Interviewer: What is the target, and what do we start from?

Designer: It is the competence-damage inducible protein of Acholeplasma hippikon, possibly a single domain of it.

Interviewer: So this is the target sequence: MKHLLAKLIEKNEKIAFAESITGGALSSQFIKNKNASKALDVSYIVYSNEKKIEVLGVDEKLIEKYTVVSEEVAYDMAKKLQMLTKVDLAVSTTGYASGNYELVCFVGIMYKSEIKVYKIVLDRKKSRIKNINFLTKEISKLLNQTIA

And this is the starting minibinder: NNKARIAELKAEIARLLRQLDELQRKHYEIMRKTKSLQKQGKEKEAKKFAEKALDKQQRQWDKVDDKLDRAQDELEEAEDDDDDDDDDDDD

Where does it sit?

Designer: Its two helices lie across the target's helix bearing I31 and K32, the strand bearing I45, and nearby loops, reaching as far as R128. All structures and effects on binding here are computed, not measured.

Interviewer: First round: do the changes Q58L and D62N, in the binder's second helix, improve binding?

Designer: No, predicted binding stays about the same. Leucine gives up hydrogen bonds to the backbone of the target's G23 and A25 but rests against G24 and A25. Asparagine keeps the contact with I129 and hydrogen-bonds to R128. Gains may offset losses, and the start remains the working design.

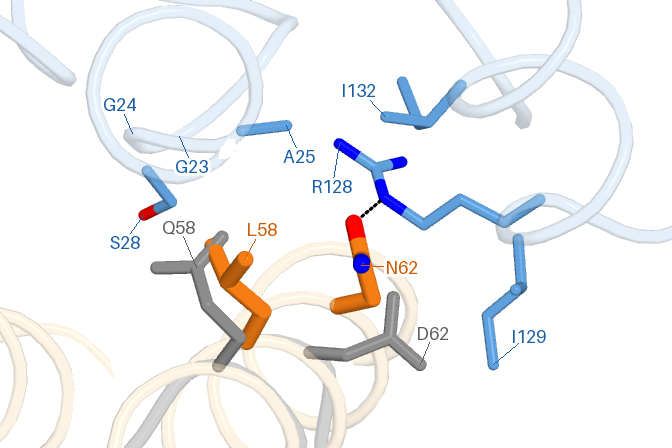
Q58L and D62N near the target's G24, A25 and R128, with old side chains gray, new ones orange and target residues blue. Only one of the repeated predictions is pictured each time, with dashes for its possible hydrogen bonds; the text follows the consensus of the predictions, so the two can differ.

Interviewer: Is binding better after D55Y and Q58N?

Designer: It's predicted to be far worse, with no reliable placement on the target. Tyrosine cannot form D55's salt bridge to the target's K32, and asparagine may be too short to replace glutamine's contacts. We keep neither.

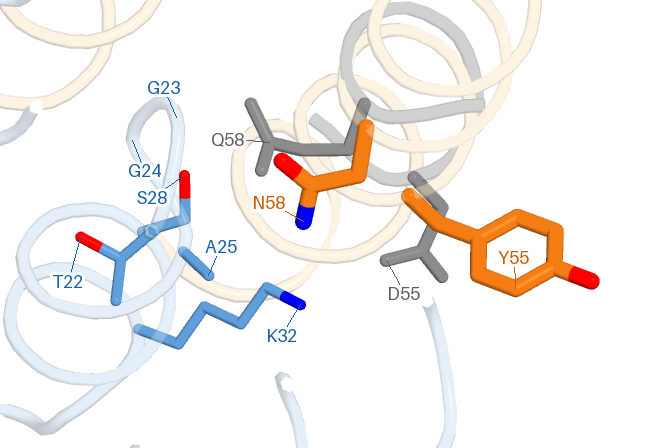
D55Y and Q58N, overlaid on the earlier pose, near the target's G23, A25 and K32.

Interviewer: Could D21L and Q24R, in the first helix, tighten the hold?

Designer: No, the modelled hold is far looser and the position uncertain. D21 hydrogen-bonds to the target's Y47 and pairs with K51; leucine can do neither. Arginine replaces a hydrogen bond partner of the target's I45 backbone and may bring positive charge near K51. Both are dropped.

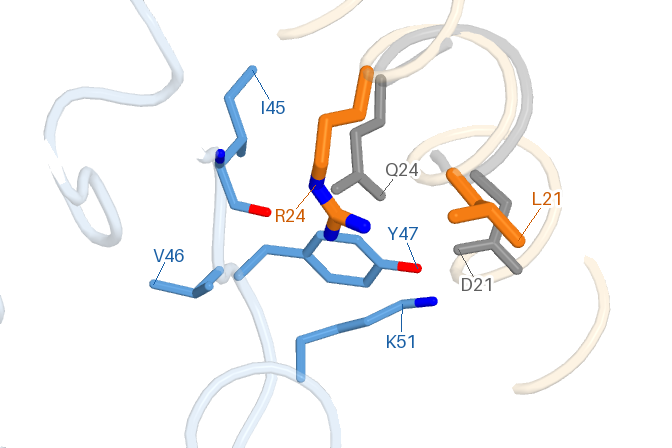
D21L and Q24R, overlaid on the earlier pose, near the target's I45, Y47 and K51.

Interviewer: With M31D and D62K, should we expect improvement?

Designer: No, expect a steep decline, with no settled binding mode. M31 covers the target's S27 and I31, where a charge is probably costly to bury. D62 touches I129, and lysine there might repel the neighboring R128. The working design stands.

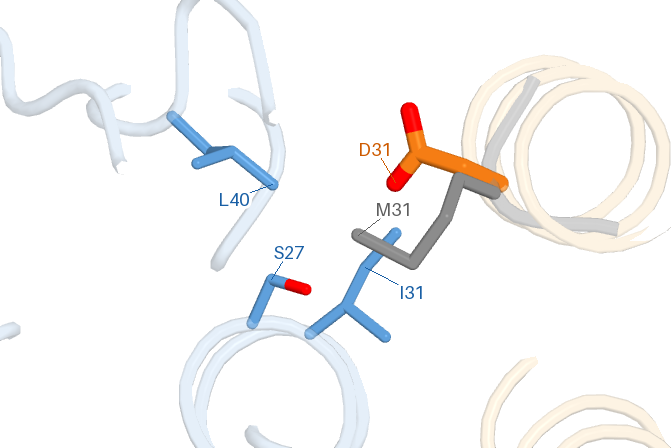
M31D, overlaid on the earlier pose, near the target's S27, I31 and L40.

Interviewer: Do K3S and Q72R help?

Designer: No, predicted binding falls sharply, and the complex becomes uncertain. Neither original residue steadily touches the target, so the contacts don't explain this. Both are discarded.

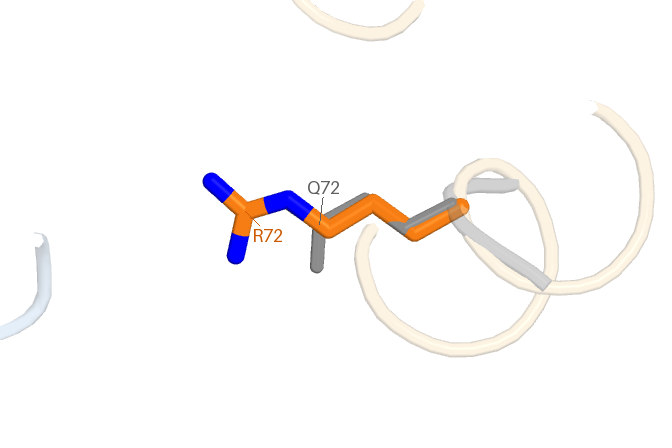
Q72R, overlaid on the earlier pose, with no target residue close enough to draw.

Interviewer: Is binding better with T34I and L54T?

Designer: No, it's computed to be worse. Isoleucine touches the target's I31 as threonine did, but the shorter T54 keeps S28 and loses K32. Elsewhere, the binder's H27 and E43 lose hydrogen bonds, and its K35 leaves I31. That suggests a poorer fit along the target helix, so we keep neither.

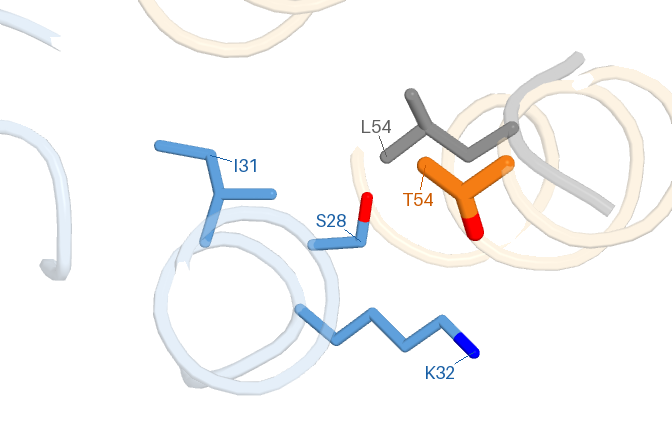
L54T beside the target's S28, I31 and K32.

Interviewer: Could K35E and D55A give a firmer grip?

Designer: No, the predicted grip is much weaker, without a dependable pose. K35 lies against the target's I31 and S37 and hydrogen-bonds to the backbone of D41, an acid that glutamate might repel. Alanine also removes the salt bridge to K32. Neither stays.

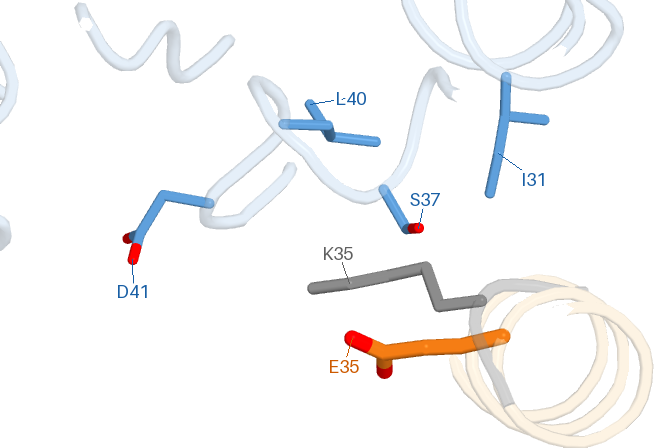
K35E, overlaid on the earlier pose, near the target's I31, S37 and D41.

Interviewer: Should we expect a gain from D21I and E76Y?

Designer: No, expect a large loss and no clear placement. E76 only grazes the target's Y101, whereas D21 engages Y47 and K51. A hydrophobic residue at 21 is again suspect, though tyrosine could contribute. Both are set aside.

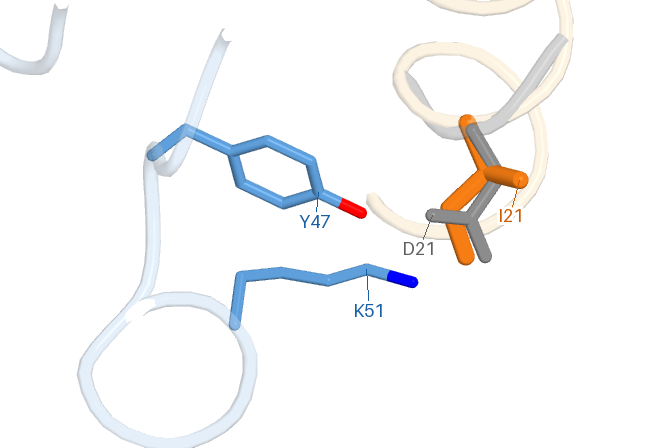
D21I, overlaid on the earlier pose, near the target's Y47 and K51.

Interviewer: Does K35E with Q38V improve binding?

Designer: No, predicted binding is far worse, and the pose is unresolved. Q38 hydrogen-bonds to the target's S37 side chain and the backbone of I31, N33 and S37, which valine's side chain cannot do. With the charge at 35 also reversed, either change could be responsible. We keep neither.

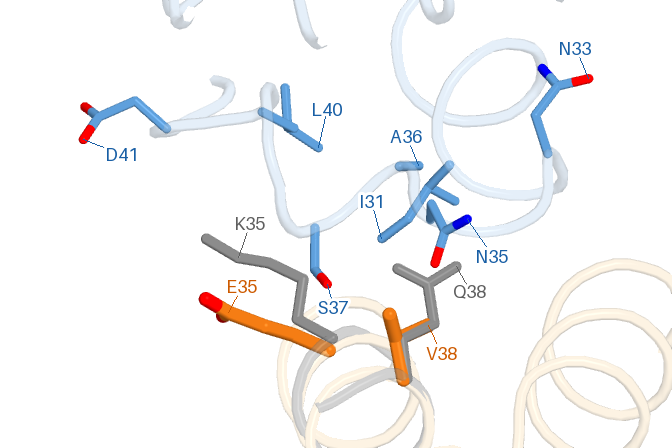
K35E and Q38V, overlaid on the earlier pose, near the target's N33, S37 and D41.

Interviewer: Is binding better after M31D and E51I?

Designer: It's modelled as far worse, with no trustworthy arrangement. Aspartate again replaces the methionine against the target's I31, while isoleucine removes a negative charge lying beside K32. Both are plausible costs, and the working design holds.

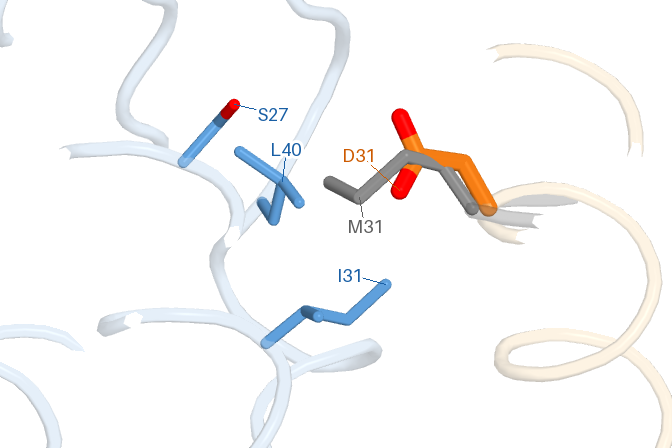
M31D, overlaid on the earlier pose, beside the target's S27 and I31.

Interviewer: Could E43M and Q58A tighten the hold?

Designer: No, the computed hold is far looser, its geometry unclear. E43 touches the target's K34 and hydrogen-bonds to the N35 backbone, a poor job for methionine. Alanine loses Q58's hydrogen bonds without the bulk that may have compensated in leucine. Both go.

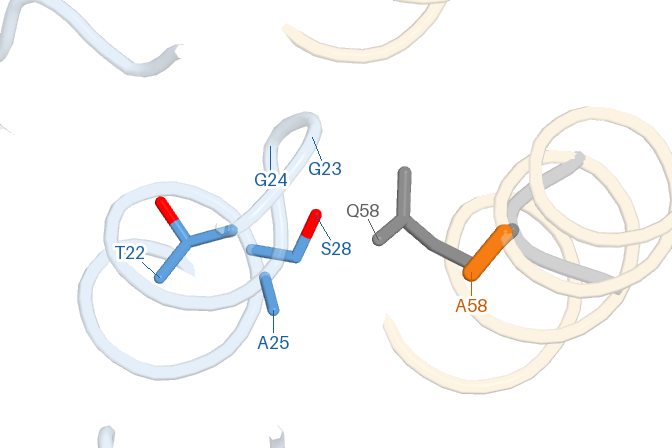
Q58A, overlaid on the earlier pose, near the target's G23, G24 and A25.

Interviewer: If we introduce A50N and E51Y, should the binder improve?

Designer: No, expect a severe decline and an uncertain complex. A50 brushes the target's K32 and E51 rests against it. Larger side chains might crowd that lysine, and a nearby negative charge disappears. Neither carries forward.

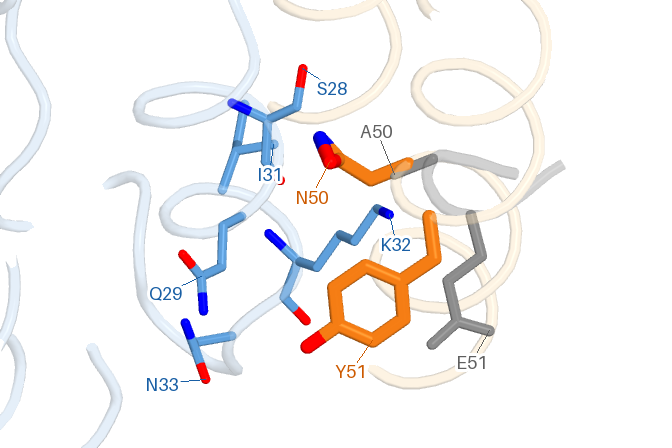
A50N and E51Y, overlaid on the earlier pose, near the target's I31, K32 and N33.

Interviewer: Do L20F and L54M strengthen binding?

Designer: No, predicted binding drops steeply, leaving no reliable pose. L20 meets the target's Y47, and L54 meets S28 and K32. Both replacements stay hydrophobic, so shape may matter, but the contacts don't settle it. The leucines remain.

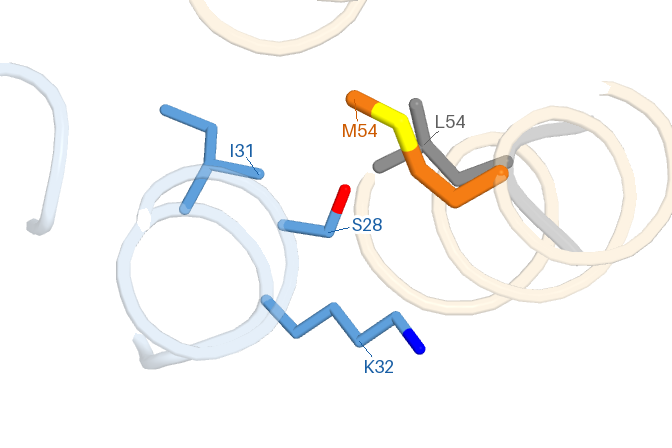
L54M beside the target's S28, I31 and K32.

Interviewer: Is binding better with T34F and W61F?

Designer: No, it's predicted to be worse, and the binder shifts. F34 meets the target's S37 and L40 instead of I31. Tryptophan spanned G23, I45 and Y47; the smaller F61 reaches only G23. The binder's Q24 gains contacts with Y47 and K51, but its M31 loses S27 and I31, and its H27 loses a hydrogen bond. We keep neither change.

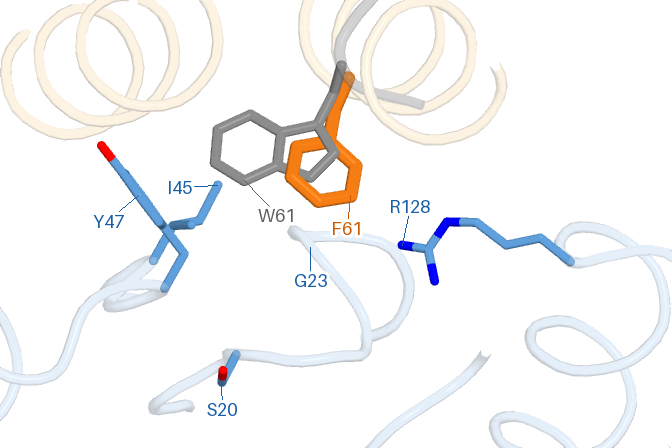
W61F near the target's G23, I45 and Y47.

Interviewer: Could H27Y and E51A give a tighter hold?

Designer: No, the modelled hold is far looser, with the placement in doubt. H27 sits against the target's G24 and I45 and hydrogen-bonds to S28. Tyrosine's hydroxyl may not fit there, or losing the acid beside K32 may be the cost. The start is still our working design.

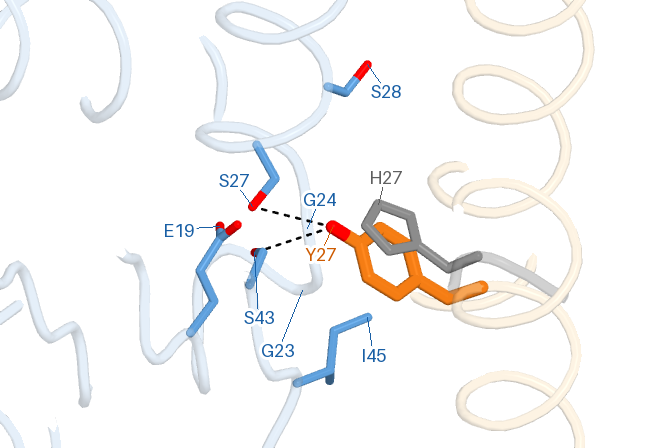
H27Y, overlaid on the earlier pose, near the target's G24, S28 and I45.

Interviewer: Should we expect improvement from H27F and D65F?

Designer: Yes, improvement is expected. F27 keeps the contacts with the target's G24 and I45 but loses the S28 hydrogen bond. F65 lies against R128 instead of pairing with its charge, and the binder's D69 loses that salt bridge too. Meanwhile the binder's Y28 now touches the target's Y44 and hydrogen-bonds to the I45 backbone. Nonpolar packing may outweigh the polar losses, though neither change can be credited alone. This becomes the working design.

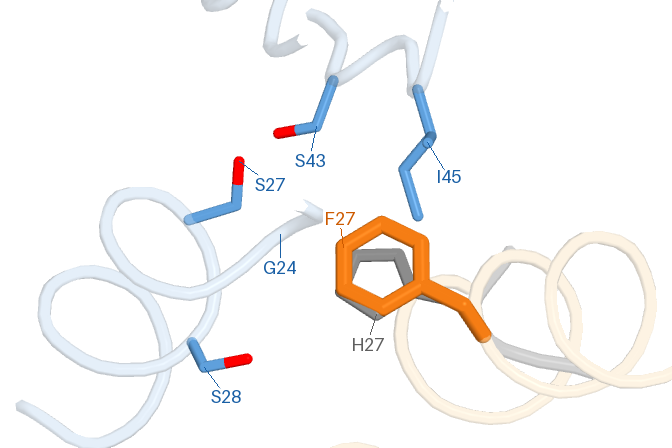
H27F beside the target's G24, S28 and I45.

Interviewer: Do D69E and D73S improve on that?

Designer: Yes, predicted binding goes up. Glutamate keeps the hydrogen bond to the target's S98 and, probably through its extra length, reaches the A97 and S98 backbone and restores the R128 salt bridge. D73 only skimmed G99 and N100; the smaller serine nestles against G99, N100 and Y101, hydrogen-bonding to the last two. The binder's L17, Q24 and F65 also gain contact with Y47. Both changes stay.

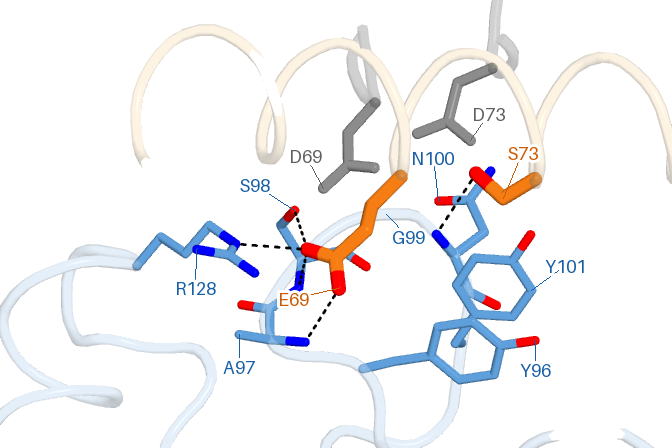
D69E and D73S near the target's S98, N100, Y101 and R128.

Interviewer: Which design is best overall?

Designer: The one with H27F, D65F, D69E and D73S, predicted to bind far better than the start, with a confidently modelled interface: NNKARIAELKAEIARLLRQLDELQRKFYEIMRKTKSLQKQGKEKEAKKFAEKALDKQQRQWDKVFDKLERAQSELEEAEDDDDDDDDDDDD

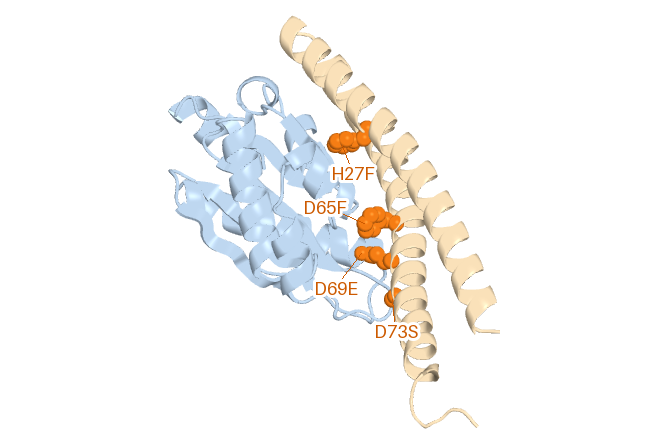
The final complex, with the target pale blue, the binder pale orange and changed side chains as orange spheres.

Interviewer: So what does this target want from a binder?

Designer: The predictions favor a hydrophobic center: binder F27, M31 and W61 over the target's G23, G24, I31 and I45, with L20 and F65 against Y47 and L54 against S28 and K32. Around it they favor matched charges, with binder D21 facing K51, E51 and D55 facing K32, and E69 facing R128. Binder Q24, K35, Q38 and E43 supply hydrogen bonds to the target's backbone, and a small polar residue at 73 suits the loop around N100.

They disfavor a charge at binder position 31, a smaller ring at 61, an acid at 35, and removing the acids at 21, 51 or 55. Because every change comes paired with another, these preferences for individual positions remain inferences.